# Fitting a nanobody to the strand face of NapD

A site made of β-strands offers a binder little to reach into, so side chains must lie closely against it, covering nonpolar groups without stranding polar ones. This site on the chaperone NapD from Rhodocyclales mixed both kinds, with aliphatic and aromatic residues among hydroxyls, acids and arginines.

Target sequence: MNTTASEAISISSLIVGAQPAKAAAVRASLGTLAGVEVHAVTEDGRMIVTVEAASDDATVQAFETIRRLPGVLSAAMVYHRYESDPDGEV

Starting nanobody (VHH): QVQLVESGGGLVQAGGSLRLSCAASGSPIENYAIGWYRQAPGKQRELVAAIFIGDITFYADSVKGRFTLSRDNAKNTVYLQMNSLKPEDTAVYYCNVIGSGSYWGQGTQVTVSS

Modelled complex:
């Protein structure tokens, strides 16, 4: 029996490229975004970032926000998976 | 849900090599973004290598050129080949699905002596 609300959670991994000189500022900005976590940062400004969101629309909004952050040169989604509880029933 | 178990750690001299294994059960490992993390005493856990869908790979600066990821789908296992090991590589190594939250296995200890 499933007692959890019917809610799909998307987990996505991004490779984010930032200007190296702005990597610390970009990381700080990413840290302010709900559901966004930075897992690694390289000296050349690449970052492994995960986005957890409740819907595809929310994922797209987070991705667009990330792409527009000052100092971000690129963002590419390299992994996407639903981590849902039981099938959604509305 | 996929279950992951780390193995292959040990004691090795500086300059030596080890191969770590991340064996999966419950689901095909090729469907997941798998990261190798390490934690040395007194330090935060850090992602050192990752393999994504389509064999896209990532390596942290500290290990690039020395560590190599591979995946054997028939054995449902991701390998981390660690060459030219340095004492600063000493840590407990963990594999996990990137972004999956707080569940970590026991890890596998790697100790590199000078």
């Amino acid at each position: 029996m499933n007692t959890t609300a019917s809610e799909a959670i998307s987990i996505s991994s991004l490779i984010v490229g930032a200007q190296p000189a702005k990597a610390a500022a970009v990381r700080a900005s990413l840290g302010t975004l709900a559901g966004v976590e930075v897992h690694a940062v390289t000296e050349d400004g690449r970052m492994i970032v995960t986005v957890e969101a409740a819907s595809d629309d929310a994922t797209v909004q987070a991705f667009e926000t990330i792409r527009r952050l000052p100092g971000v040169l690129s963002a590419a989604m390299v992994y996407h998976r639903y981590e849902s509880d039981p099938d959604g029933e509305v | 849900q996929v279950q992951l178990v780390e193995s292959g750690g040990g004691l090795v001299q500086a300059g030596g090599s080890l191969r770590l294994s991340c064996a999966a059960s419950g689901s095909p490992i090729e469907n997941y973004a798998i990261g190798w993390y390490r934690q040395a005493p007194g330090k935060q856990r850090e992602l050192v290598a990752a393999i994504f869908i389509g064999d896209i790979t990532f390596y942290a600066d500290s290990v690039k050129g020395r560590f190599t990821l591979s995946r054997d789908n028939a054995k449902n296992t991701v390998y981390l080949q660690m060459n030219s090991l340095k004492p600063e590589d000493t840590a407990v190594y963990y594999c996990n699905v990137i972004g999956s939250g707080s569940y970590w296995g026991q890890g596998t200890q790697v100790t590199v002596s000078s």

Residues are numbered sequentially along each chain, not by an antibody scheme. Every structure and binding effect described here was computed, and none was measured.

In the starting model, the binder's CDR1 lay against target Y79 and R81, its CDR2 covered target S13, A40, T42, I48 and V78, and its CDR3 reached target H39. Each candidate was built on the current lead, the best design up to that point, and compared with it.

## The CDR loops across the strands

The A33V variant was predicted to be a much weaker binder than the starting design. Binder A33 had rested against target Y79, whereas the valine version could not be placed reliably on the target. A β-branched side chain may have been too bulky beside that ring.

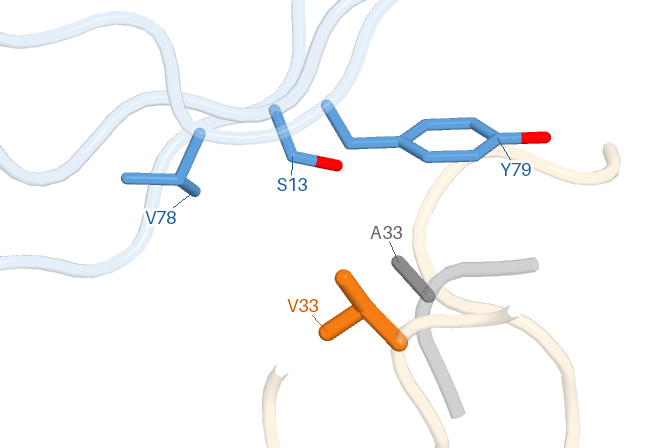
Binder A33V near target S13, V78 and Y79, with the old side chain gray, the new one orange and target residues blue. Only one of the repeated predictions is pictured each time, with dashes for its possible hydrogen bonds; some don't hold up in repeat predictions, and the text doesn't count them.

A33Y+F58E+I98S conferred greatly diminished binding in the prediction, with no dependable bound arrangement. The original binder residues had met target Y79 (A33), A40, T42 and I48 (F58), and H39 (I98). Crowding at 33, a charge on nonpolar surface at 58 or lost bulk at 98 could each have contributed.

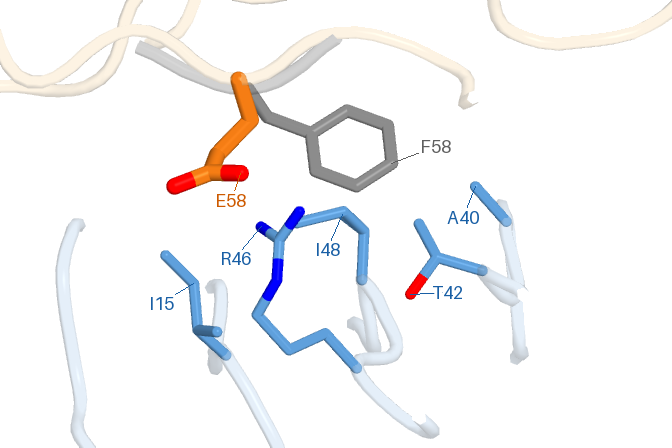
F58E laid onto the earlier design's pose, near target I15, A40, T42, R46 and I48.

With G99Q, the binder was expected to grip the target more tightly. Glycine had only grazed target I11, H39 and T50, while glutamine lay against I11. Neighboring binder S100 also gained a hydrogen bond to target E37 and, through its backbone, one to E52, suggesting that the loop had settled against these acids. This candidate became the current lead.

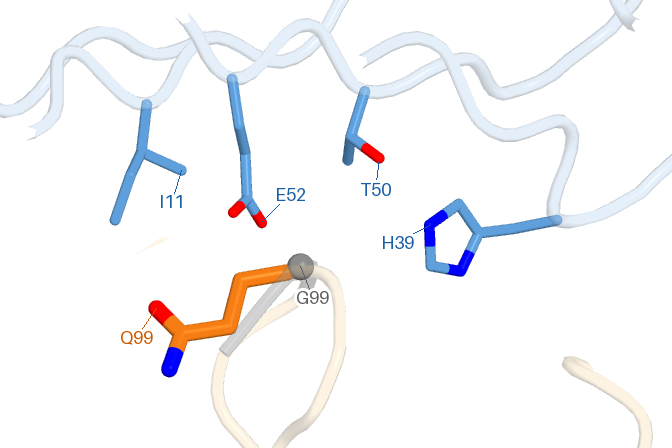
G99Q with target I11, H39, T50 and E52.

The predicted affinity of Y32N+F58P+Y59G came out far behind the current lead's, and the complex was left uncertain. Binder Y32 had leaned on target R81, F58 had covered A40, T42 and I48, and Y59 had brushed T42. Removing these rings together probably cost both contact surface and strand stability, though their shares could not be separated.

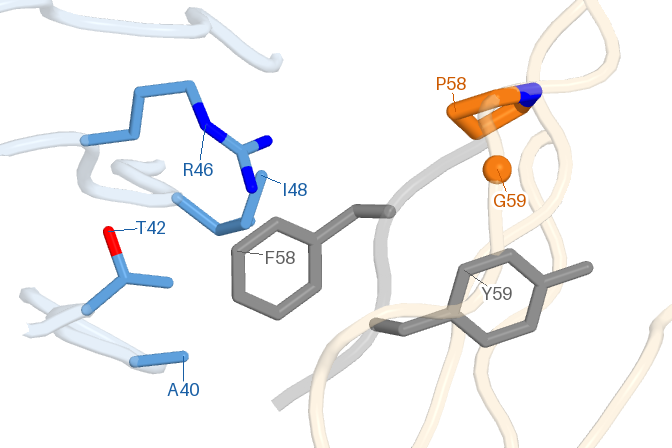
F58P+Y59G laid onto the earlier design's pose, near target A40, T42, R46 and I48.

The F52G variant was modelled as a far worse binder. The phenyl ring had spanned target S13, I48 and V78, and without it no credible binding mode emerged. Glycine presumably left this largely nonpolar patch uncovered.

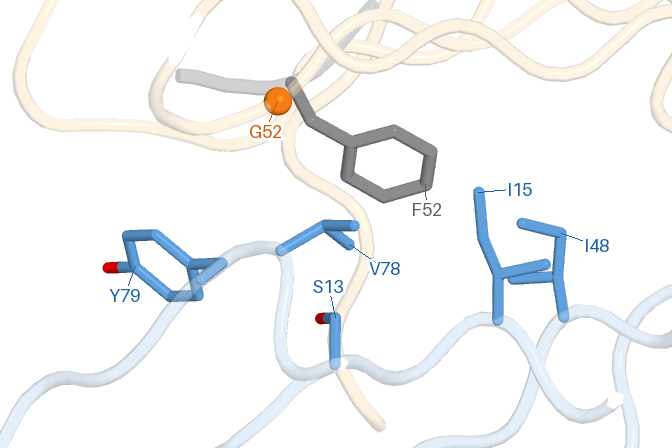
F52G with target S13, I15, I48, V78 and Y79.

## CDR3 and its surroundings

Logged Q99L. Predicted affinity for the target: sharply worsened. Glutamine had contacted target I11, but the leucine variant found no convincing position. Although leucine might seem a natural partner for isoleucine, this spot also bordered target T50 and E52, which may favor an unbranched chain with a polar tip.

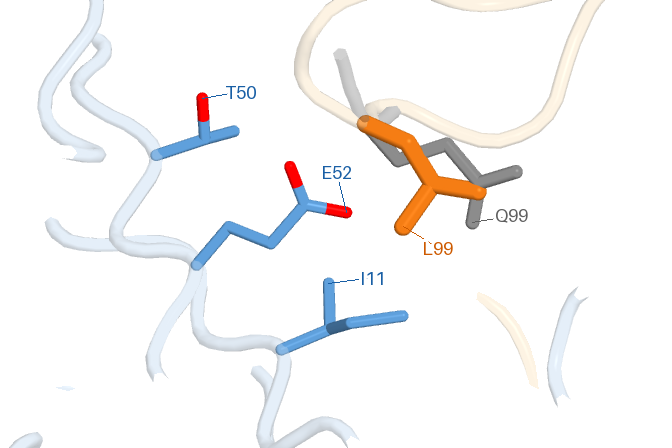
Q99L with target I11, T50 and E52.

The I98L variant was computed to be a stronger binder and became the current lead. Isoleucine had rested on target H39, and leucine rested on T50 instead. Moving the branch one carbon outward may have improved the fit within this version of the loop.

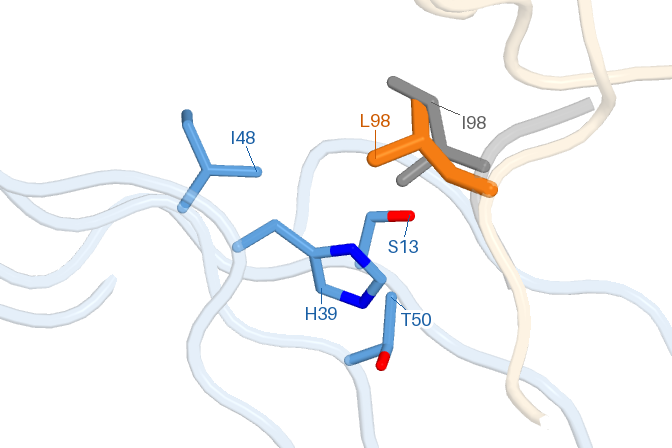
I98L with target S13, H39, I48 and T50.

F52Y+L98I+Q99G conferred much poorer predicted binding, and its placement was unreliable. In the current lead, binder F52 met target S13, I48 and V78, L98 met T50, and Q99 met I11. The replacements at 98 and 99 restored the starting residues, which had supported a complex, so suspicion fell on the added hydroxyl at 52, perhaps crowded against nonpolar surface.

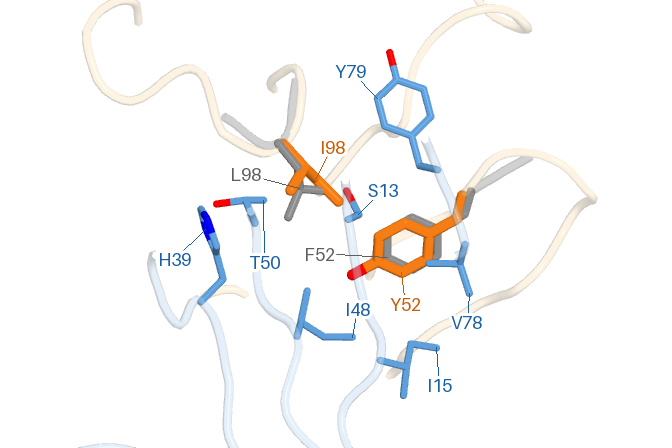
F52Y+L98I laid onto the earlier design's pose, near target S13, I15, H39, I48, T50, V78 and Y79.

Once G101S was made, the binder was predicted to hold the target more tightly, and this became the current lead. Neither residue made lasting contact with the target, so the contacts did not explain the gain. Serine may have restrained a flexible part of CDR3.

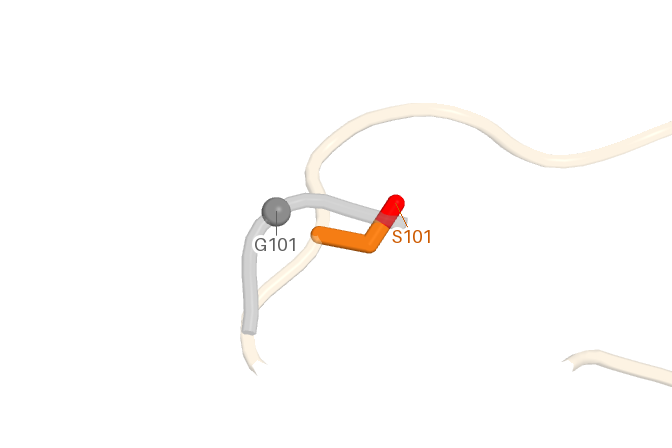
G101S, with no target residue close enough to be drawn.

The computed affinity of S102K came out about even, and the replacement was not kept. Serine had no persistent partner, and lysine merely skimmed target H39, apparently too little to matter.

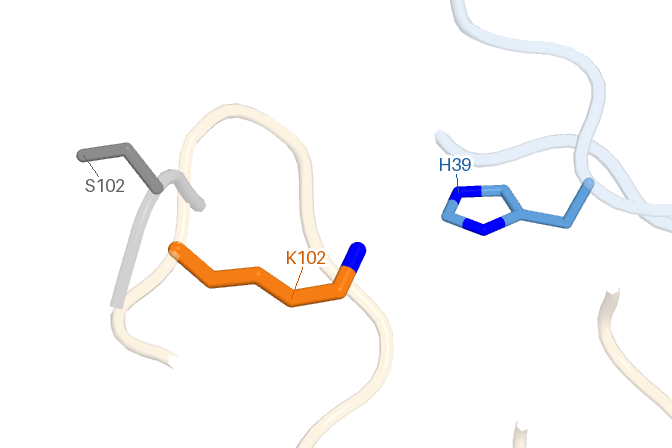
S102K beside target H39, with the old binder laid onto the new pose.

## The margins of the interface

The I29V variant was predicted to be about as good a binder as the current lead, which stayed in place. Neither side chain at this CDR1 position engaged the target steadily, consistent with a methyl group being dispensable there.

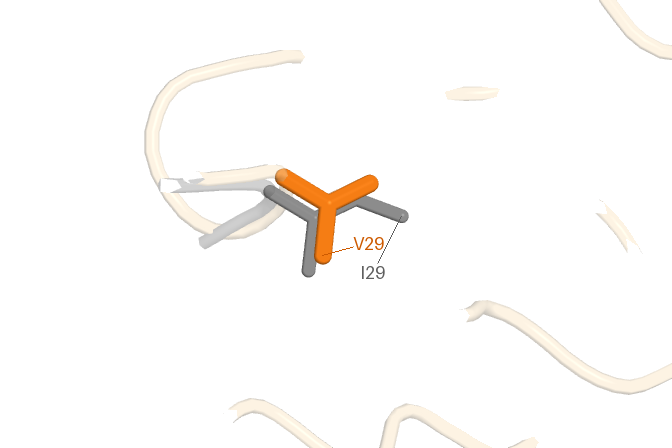
I29V, with no target residue close enough to be drawn.

Logged S100R. Predicted affinity: maintained, so serine was retained. Arginine kept the backbone hydrogen bond to target E52 but lost serine's bond to E37, and it formed no salt bridge with either acid. The backbone bond, open to both residues, may have mattered more than the side chain.

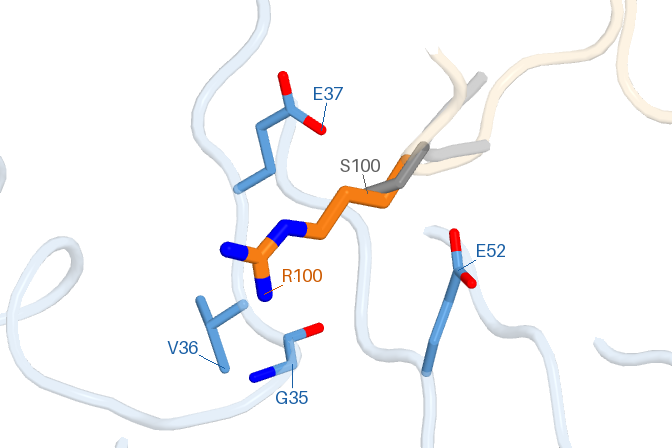
S100R with target G35, V36, E37 and E52.

The Y59P variant was a far weaker binder in the prediction. Tyrosine had touched target T42 only lightly and proline made no steady contact, but the effects spread. Binder F58 shifted from target A40 toward I15 and R46, and binder Y37 lost its hydrogen bond to target H39. Proline lacks a backbone NH and probably distorted the strand that positioned F58.

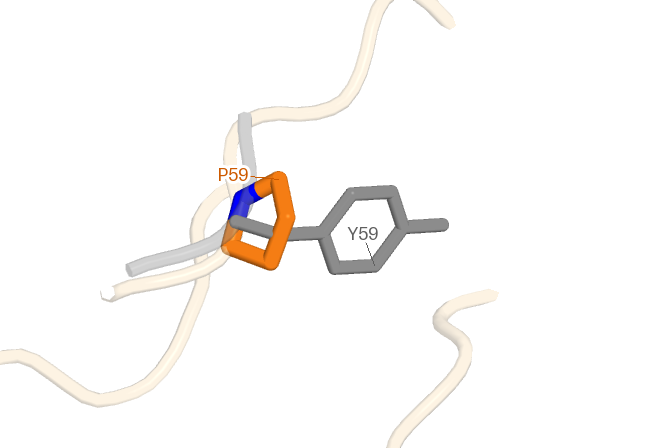
Y59P, with no target residue close enough to be drawn.

## The acidic patch and the strand at V78

L98I+Q99G+S102K conferred diminished predicted binding. At binder 98, firm contact with target T50 gave way to glancing ones, while 99 touched the target only lightly before and after. The new lysine brushed target G88 and E89. Binder S100 lost its hydrogen bonds to target E37 and E52, and the backbone of binder N31 lost its bond to Y79. Since the S100 bonds had arrived with G99Q, the return to glycine was a plausible cause, though not isolated here.

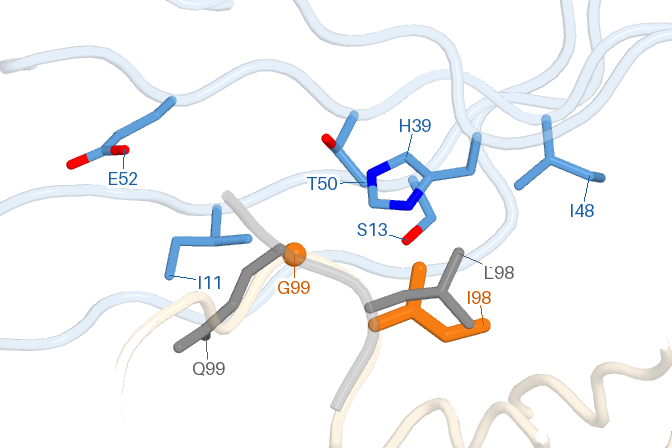
L98I+Q99G with target I11, S13, H39, I48, T50 and E52.

With I53S+G54R+S102K, the binder was expected to grip more tightly, and this became the current lead. Binder I53 had lain against target Y79. Serine instead hydrogen-bonded to the backbone of target V78 through both its side chain and its own backbone, while binder F52 extended its contact to Y79. Position 54 had no steady partner as glycine or arginine. Binder 102, previously unengaged, formed a salt bridge with target E37. S102K alone had been neutral, so the gain may have come from CDR2 or from the combination.

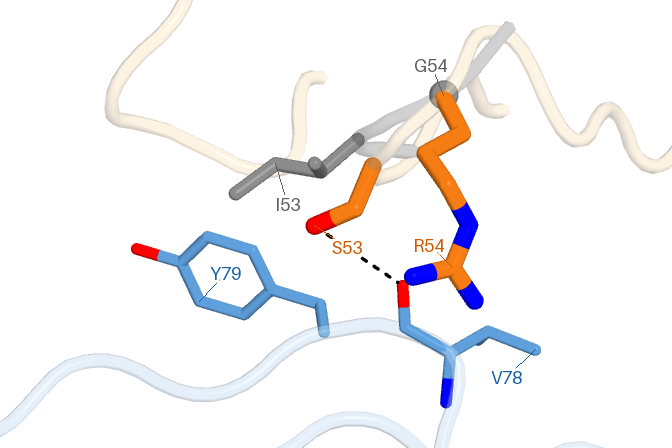
I53S+G54R with target V78 and Y79.

The modelled affinity of L98I came out about even, and leucine was kept. The contact moved from target T50 back to H39. Leucine's earlier advantage thus seemed to depend on the surrounding residues.

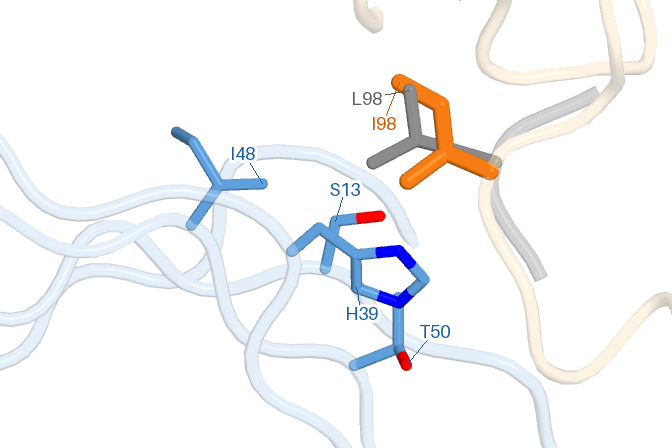
L98I with target S13, H39, I48 and T50.

## The assembled interface

The best design carried I53S, G54R, I98L, G99Q, G101S and S102K. It was predicted to bind far better than the starting nanobody, with a confidently modelled interface.

Final sequence: QVQLVESGGGLVQAGGSLRLSCAASGSPIENYAIGWYRQAPGKQRELVAAIFSRDITFYADSVKGRFTLSRDNAKNTVYLQMNSLKPEDTAVYYCNVLQSSKYWGQGTQVTVSS

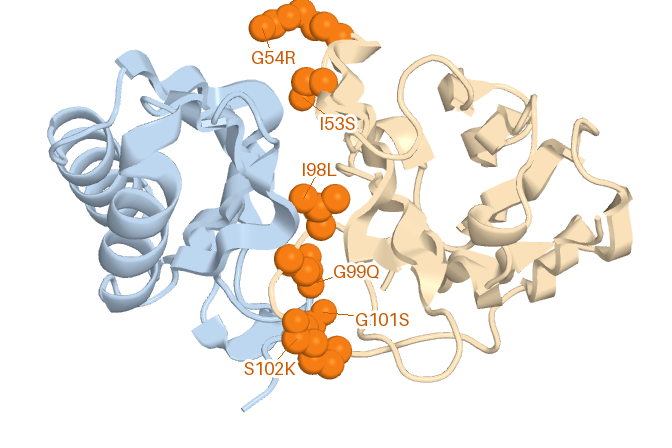
The whole final complex, with the target pale blue, the binder pale orange and side chains that differ from the start as orange spheres.

The predictions favored a nonpolar center ringed by polar contacts. They called for phenylalanine at binder 52 over target S13, I48, V78 and Y79, and for a small residue at binder 33 against Y79. Binder F58 and framework L47 covered the area around target A40 and I48, and binder Y32 met target R81, although none of these was tested alone.

Around that center, the favored design had serine at binder 53 for the backbone of target V78, leucine or isoleucine at 98 near target T50 and H39, and glutamine at 99 against target I11. Binder S100 bonded to target E52, and K102 paired with E37. Serine was preferred to glycine at 101 despite lacking a partner.

The predictions argued against extra bulk at binder 33, removal of the ring and probably addition of a hydroxyl at 52, proline at 59, and leucine or glycine at 99. Adding a positive charge near the target's acids brought no predicted benefit by itself.